# Designing a minibinder against LptE, round by round

The target is the LPS-assembly lipoprotein LptE from Sideroxyarcus emersonii: MTNLARLLLLAATLSLAACGFHMRGSLASDYTFAFKSLYLKAPGETSFVAQLRRQIKAYKIPIAASPDQADVILEVVSEQPSKQILSLNSLGRVQEYQLFYRVSIRAYDNNQVDWLPADKIILSRILPYDDTQILADMQQEAMLNADMVRDAVSQAVRRLYKAKPSAPTEQ

The starting design is a 71-residue, three-helix minibinder: ESRMEKFFRMFEELEKFIAEHGPNTPEAKQMMKDLITHFVEFAPDDYGFSLEETQKQLNVLVEMIKELKAQ

In silico complex, binder last:
């Protein structure tokens, strides 16, 4: 079987999957947000931002074209993936890495009222490592990182669900 | 260039590099990692794949890379 045929099959499968629409749970009845529209502010279009935008749209929350047109501005302050050695075997070779994904979000409105103070989502996963199985290591690392991004998006949405304007500070 | 088009280009570049220099260089390993990482990012981002669907297609990609290494 040729690699060209497999590449074409992989491309065709990806193209067909673009027609999928997923509705999870009850619409609106399970998710009542305190705001009606949102502007998403981010330093770039990362996997986290792309998936967060998709989830917001799935909950039927309009994403405004500018911050002035939105009830709430959701800001992705930072995203920080990292990888550190967790353990070595008796020969001094890496036995485990710890993968981290840190993302900070906040939400506020055009009156500078906080709806969600700056808050960090911190995730980690352990990557067992075997330097004789490089492709398996690469595959597992990529999937663990993708799982952390999905988890972070889920946690961000839950924080948005709970977001509400803070009480004004008396001056 | 779409991320699908970039994927095809990256695969072709890996194939040529392996044919010229062999599969066991640090450069070839980095190219394999970049290809796998790129795929895992764009499949859910651009096509809405679940992680389960992404894993299934990634298994196919990994077998294709193994075949390049065996040449």

The site is mostly helical. One part, near the target's N terminus, offers the hydrophobic L7, L10 and L14. Another runs through L135, M138 and M143, with polar Q139 and R150 alongside, while S47, Q51 and R54 form a polar patch.

All structures and binding outcomes here come from computation, not measurement. Names such as L14 always denote target residues, and binder residues are given by position. Each round modifies the template, the best design so far, and its substitutions are kept only if the variant ranks better.

## 1. What do Y to M at position 47 and Q to M at position 55 do?

The tyrosine in binder helix 2 rests against L14 and A18, and the glutamine in helix 3 against M143.

Prediction: The variant ranks far worse, and the model cannot place it reliably on the target. Losing either the aromatic ring or the polar amide could be responsible.

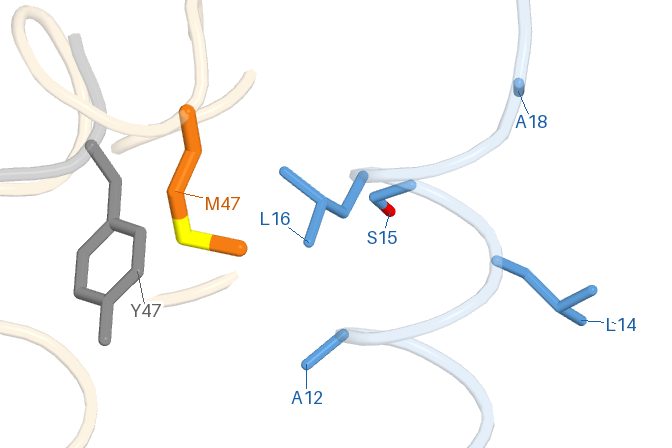
Y to M at position 47, with the old side chain gray, the new one orange, and target residues including L14, S15 and A18 blue. Here and below, any dashes link polar atoms that lie close in one sampled model; the text goes by what most predictions agree on, which may be fewer bonds.

## 2. How do F to M at position 49 and K to I at position 69 fare?

The phenylalanine, in a loop, contacts T13, L14 and A17. The lysine, late in helix 3, grazes L135.

Prediction: Predicted binding is improved, and this variant becomes the template. Both new residues keep the old contacts, so these do not explain the gain. Flexible methionine may fit the target helix more comfortably, but either substitution could be helping.

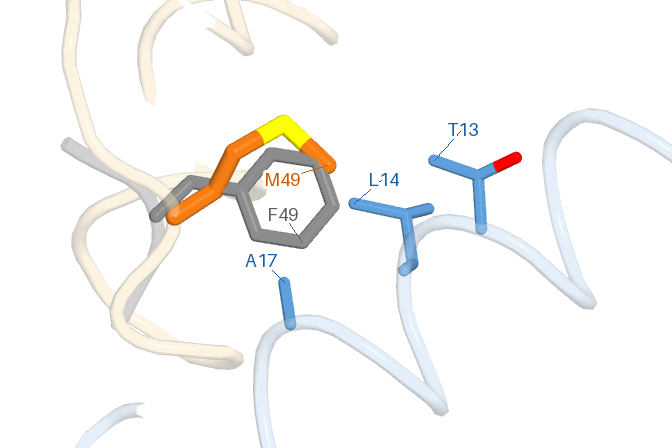
F to M at position 49, beside target T13, L14 and A17.

## 3. What follows from D to E at position 45 and L to T at position 51?

The aspartate hydrogen-bonds to S47 and Q51 and has a backbone hydrogen bond with R54. The leucine, in helix 3, sits among M143, A146, D147 and R150.

Prediction: The ranking is essentially unchanged, so the template stays. Glutamate preserves the hydrogen bonds, while threonine trades leucine's packing for a hydrogen bond to R150, perhaps an even exchange.

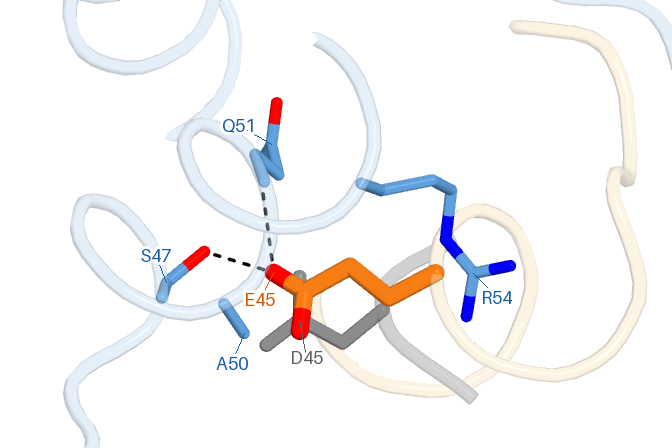
D to E at position 45, with target S47, A50, Q51 and R54.

## 4. What about V to I at position 40 and M to Y at position 49?

The valine in helix 2 meets A142 and M143, and the loop methionine lies along T13, L14 and A17.

Prediction: The pair is predicted to impair binding severely. Isoleucine additionally reaches A146, and tyrosine hydrogen-bonds to the T13 backbone while retaining L14 and A17. These contacts do not explain the drop, though the larger side chains may crowd the interface.

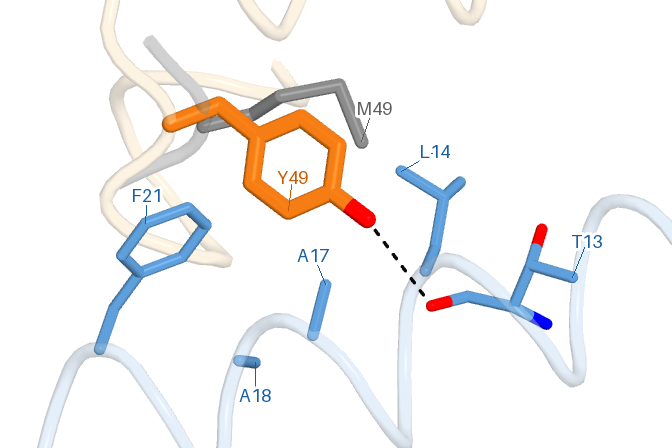
M to Y at position 49, with target T13, L14, A17, A18 and F21.

## 5. What comes of F to A at position 8 and E to R at position 53?

The phenylalanine in helix 1 leans on L7. The glutamate in helix 3 only brushes T13.

Prediction: The variant underperforms in silico. Alanine hardly reaches L7, arginine settles against A17, and position 49 loses T13. Reduced hydrophobic cover over L7 is one plausible cost.

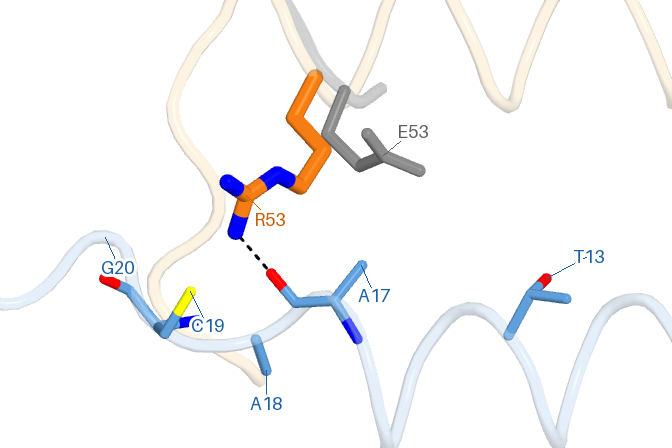
E to R at position 53, with target residues including T13, A17 and A18.

## 6. How do K to R at position 33 and Q to L at position 55 compare?

The lysine in helix 2 touches M138 and lies near the similarly charged K83. The glutamine contacts M143.

Prediction: Predicted binding is sharply reduced. The binder adopts a different pose, in which neither new residue holds a consistent target contact. A bulkier positive group near K83 or the missing amide might disfavor the original arrangement.

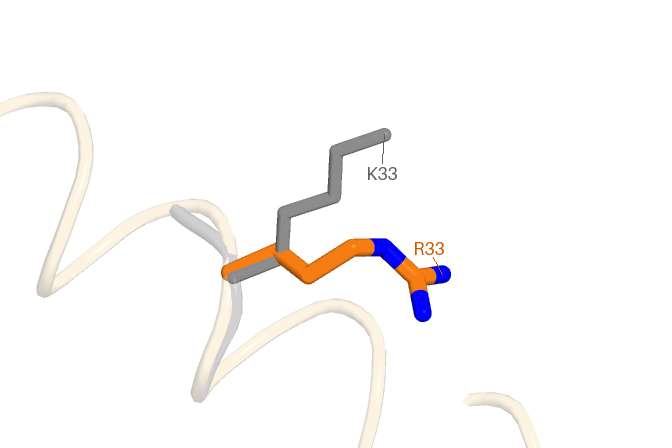
K to R at position 33, with the template laid onto the variant's pose and no target residue within drawing range.

## 7. What happens with F to W at position 8 and L to D at position 51?

The phenylalanine touches L7, and the leucine spans M143, A146, D147 and R150.

Prediction: This design ranks worse. Tryptophan extends to L10 and A11, and aspartate keeps M143 and forms a salt bridge with R150. However, positions 4, 7 and 11 each lose a contact, suggesting that the larger ring may shift helix 1. Partly burying a charge could also be costly.

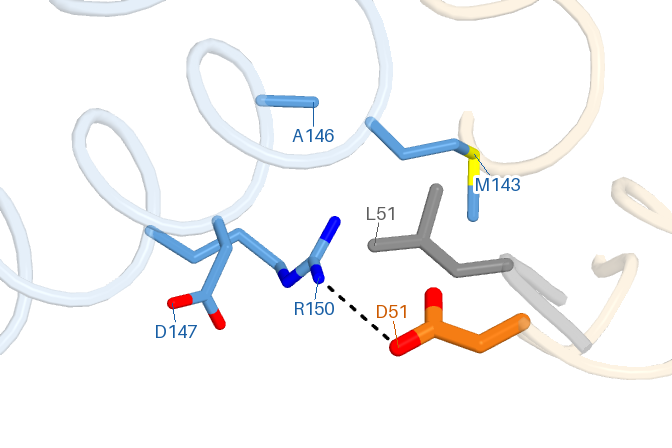
L to D at position 51, among target M143, A146, D147 and R150.

## 8. What is the effect of F to I at position 11 and I to A at position 36?

The phenylalanine in helix 1 covers N3 and L7, while the isoleucine in helix 2 meets M138.

Prediction: The variant underperforms badly in silico, with no dependable bound arrangement. Shrinking both side chains probably weakens hydrophobic packing on two parts of the site at once.

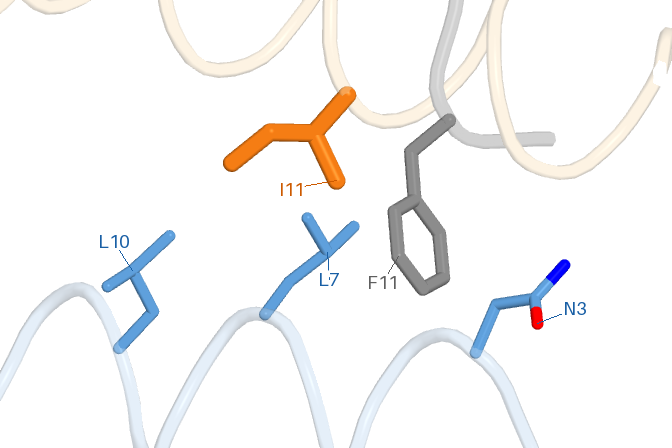
F to I at position 11, with target N3, L7 and L10.

## 9. Where do V to W at position 40 and Q to L at position 55 lead?

Both original residues contact M143, and the valine also touches A142.

Prediction: The design ranks far worse, and its placement is uncertain. Tryptophan may be too large for valine's space. Leucine at position 55 also appears in round 6, however, and remains a suspect.

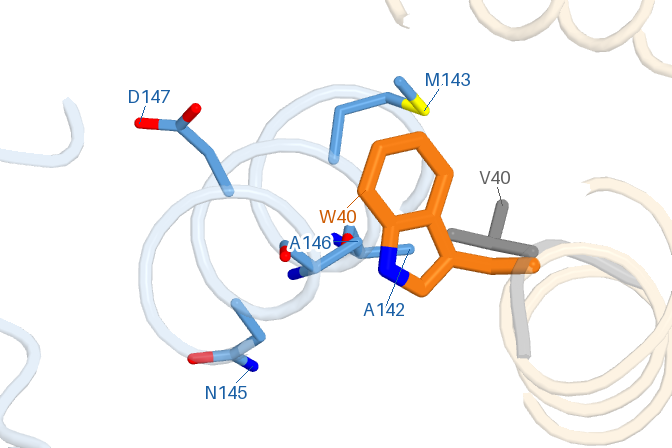
V to W at position 40, laid onto the template's pose, with target residues including A142, M143 and A146.

## 10. What do M to L at position 32 and Y to F at position 47 bring?

The methionine in helix 2 rests on L135. The tyrosine contacts L14, and its backbone hydrogen-bonds to that of A18.

Prediction: Predicted binding is greatly reduced. Leucine touches L135 and M138, and phenylalanine touches L14 and A18 without the backbone bond. Positions 4, 49 and 51 also lose contacts. Tyrosine's hydroxyl is not part of that bond, so any role in positioning this region would be indirect.

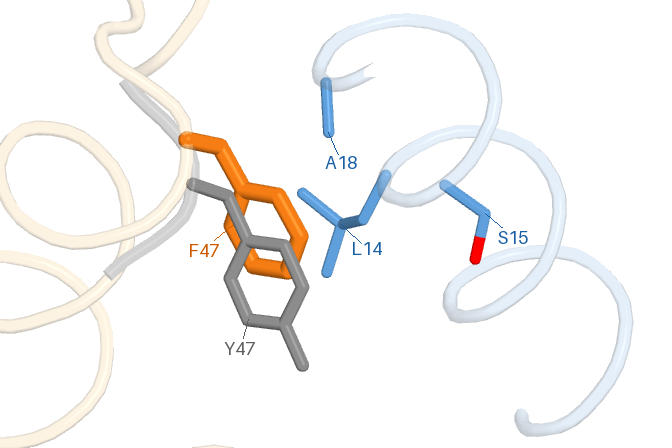
Y to F at position 47, beside target L14, S15 and A18.

## 11. How do F to V at position 39 and M to L at position 49 perform?

The phenylalanine in helix 2 skims L14, and the methionine contacts T13, L14 and A17.

Prediction: These substitutions are predicted to impair binding. Valine makes no lasting target contact, leucine retains only A17, and position 45 loses its hydrogen bond to Q51. Branched leucine may follow the target helix less well than methionine.

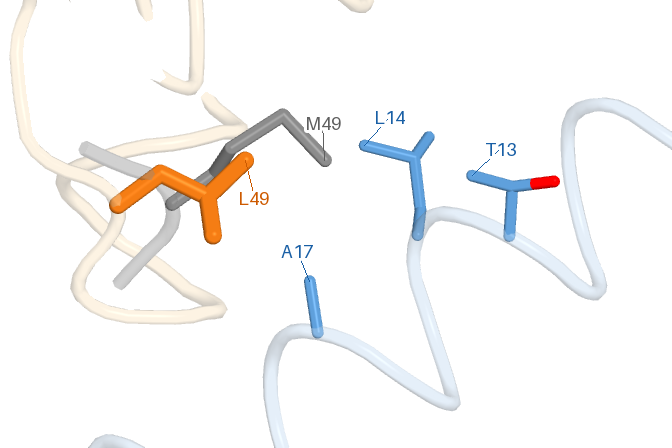
M to L at position 49, with target T13, L14 and A17.

## 12. What results from P to E at position 44 and Q to N at position 57?

The proline in helix 2 lightly touches Q51 and R54. The glutamine in helix 3 lies against L10 and T13.

Prediction: Predicted binding is about the same, and the template stays. Glutamate gains packing against Q51, a backbone hydrogen bond with R54 and a salt bridge with R150, while asparagine keeps glutamine's partners. The cost of stripping water from the charges may offset the gains.

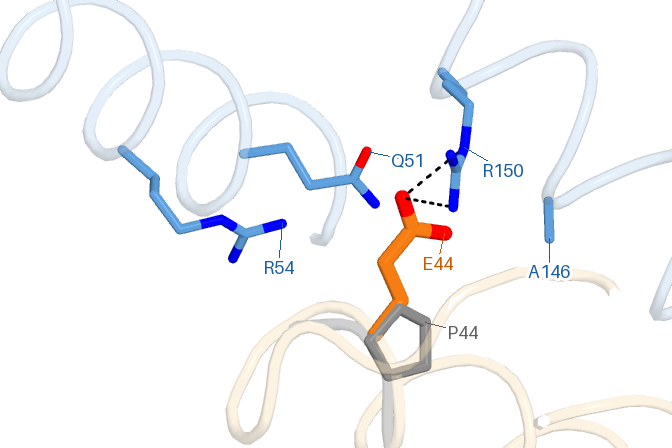
P to E at position 44, with target Q51, R54, A146 and R150.

## 13. What about K to T at position 29 and Y to V at position 47?

The lysine in helix 2 grazes M138. The tyrosine has its L14 contact and backbone bond to A18.

Prediction: The variant ranks worse. Threonine remains peripheral, valine scarcely reaches L14 or A18, and helix 1 loses contacts with N3, L7 and A11. Valine is probably too short to stand in for tyrosine.

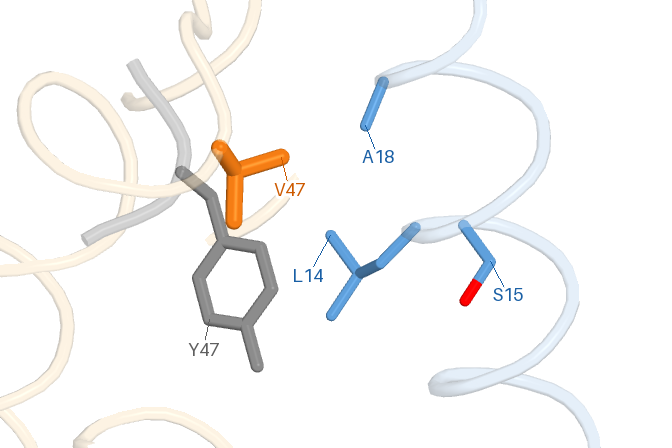
Y to V at position 47, with target L14, S15 and A18.

## 14. What happens with L to W at position 51 and N to L at position 59?

In helix 3, the leucine nestles among M143, A146, D147 and R150, and the asparagine hydrogen-bonds to Q139.

Prediction: Modelled binding falls steeply, and no convincing complex emerges. Tryptophan may overfill its space, and a leucine side chain cannot supply the hydrogen bond to Q139.

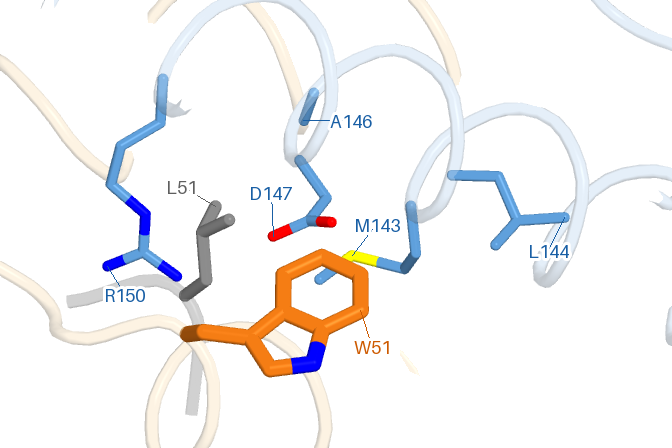
L to W at position 51, laid onto the template's pose, with target residues including M143, D147 and R150.

## 15. How do L to M at position 58 and I to V at position 69 fare?

The leucine, midway along helix 3, contacts Q139 and M143. The isoleucine just reaches L135.

Prediction: The pair underperforms in silico. Methionine keeps Q139 but loses M143, and valine has no persistent partner. The lost hydrophobic contact with M143 seems the likelier cause, although the substitutions are not tested separately.

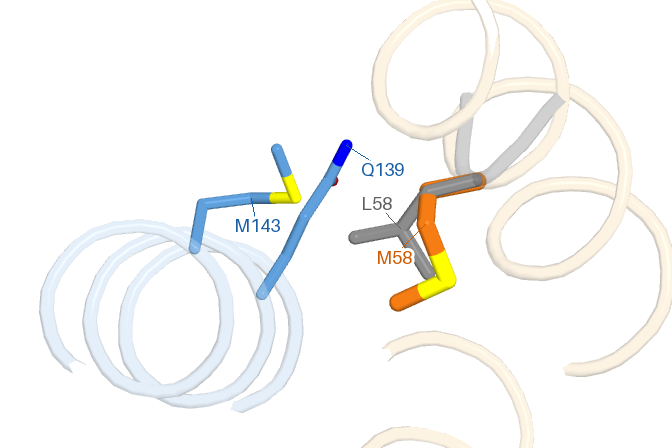
L to M at position 58, with target Q139 and M143.

## 16. What comes of F to M at position 42 and P to I at position 44?

Both lie in helix 2, where the phenylalanine presses against L14 and the proline brushes Q51 and R54.

Prediction: The pair is predicted to improve binding, and the variant becomes the template. Methionine only skims L14, but the alanine at position 43 now meets it. Isoleucine makes a backbone hydrogen bond with R54, position 8 gains L4 and L8, and position 4 loses L14. Replacing a rigid proline and a bulky ring may let the binder settle more snugly. The R54 bond also appears in round 12, so it may not suffice alone.

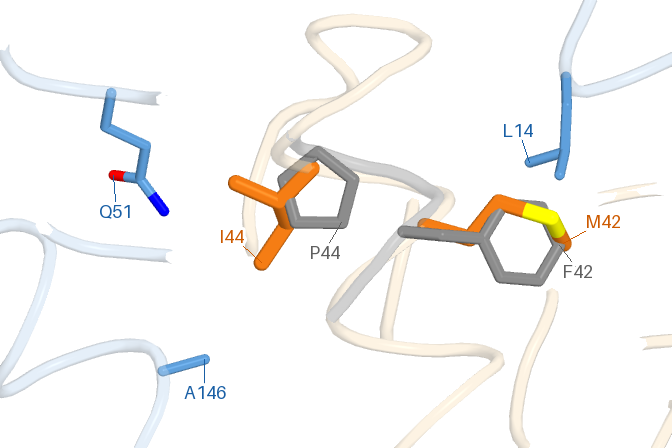
P to I at position 44 and F to M at position 42, with target L14, Q51 and A146.

## 17. What do F to Y at position 11 and M to A at position 32 do?

The phenylalanine contacts N3 and L7, and the methionine contacts L135 and M138.

Prediction: The variant ranks about level with the template and is not kept. Tyrosine preserves the packing and hydrogen-bonds to N3, while position 15 loses its own bond to N3. Alanine makes only faint contact, suggesting that bulk at position 32 is dispensable or its loss compensated.

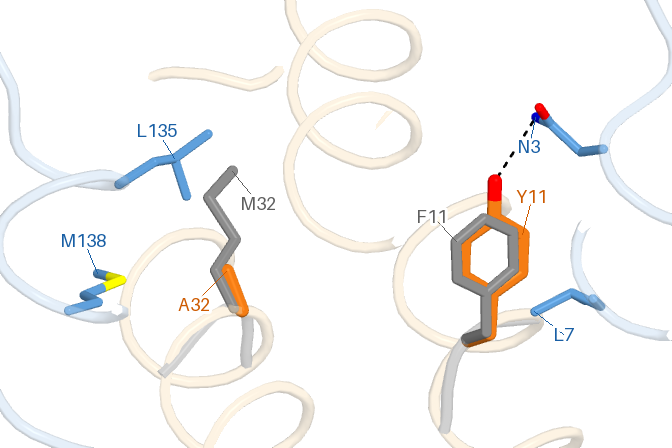
F to Y at position 11 and M to A at position 32, with target N3, L7, L135 and M138.

## 18. What follows from M to V at position 4 and Q to H at position 55?

The methionine in helix 1 touches A11, and the glutamine rests against M143.

Prediction: Predicted binding is essentially unchanged, so the template stays. Valine loses A11, while histidine keeps M143 and adds packing and a hydrogen bond with Q139. Positions 8 and 40 shed contacts, so gains and losses may cancel.

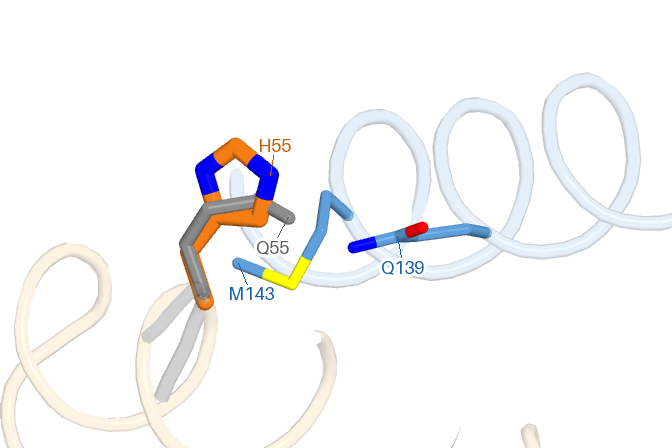
Q to H at position 55, with target Q139 and M143.

## What this target wants from a binder

The best design overall comes from round 16: ESRMEKFFRMFEELEKFIAEHGPNTPEAKQMMKDLITHFVEMAIDDYGMSLEETQKQLNVLVEMIKELIAQ

It carries F to M at position 42, P to I at position 44, F to M at position 49 and K to I at position 69. It ranks far better than the start, and its interface is predicted with confidence.

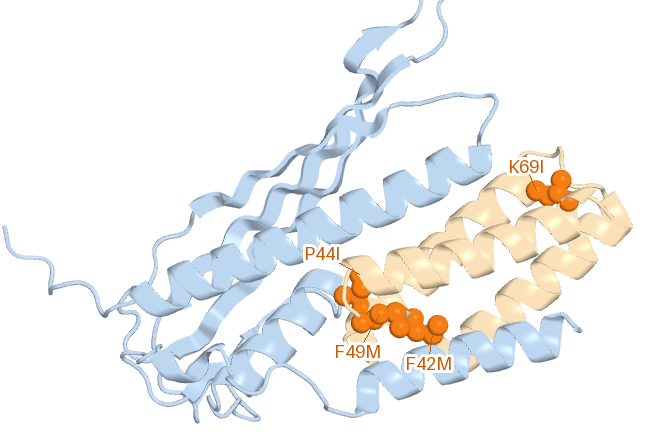
The final complex, with the target pale blue, the binder pale orange and side chains that differ from the start as orange spheres.

Because substitutions come in pairs, preferences at single positions are inferences. Along the target's N-terminal helix, the predictions favor phenylalanine at position 8, an aromatic ring at 11, tyrosine at 47 and methionine at 49. Every variant that replaces the tyrosine at 47 ranks lower.

Against M138 and M143, they favor medium-sized hydrophobic residues: isoleucine at 36, valine at 40 and leucine at 51 and 58, though threonine appears tolerable at 51. Position 55 seems to suit glutamine or histidine, which can both pack and hydrogen-bond, and asparagine at 59 supplies a bond to Q139. An acidic residue at 45 serves the S47 and Q51 patch, with methionine at 42 and isoleucine at 44 favored together nearby.

The predictions argue against enlarging position 40, putting tryptophan or aspartate at 51, making 55 or 59 purely hydrophobic, or trimming 8 or 36 to alanine. They favor preserving close packing across both hydrophobic surfaces over adding a salt bridge or hydrogen bond at its expense.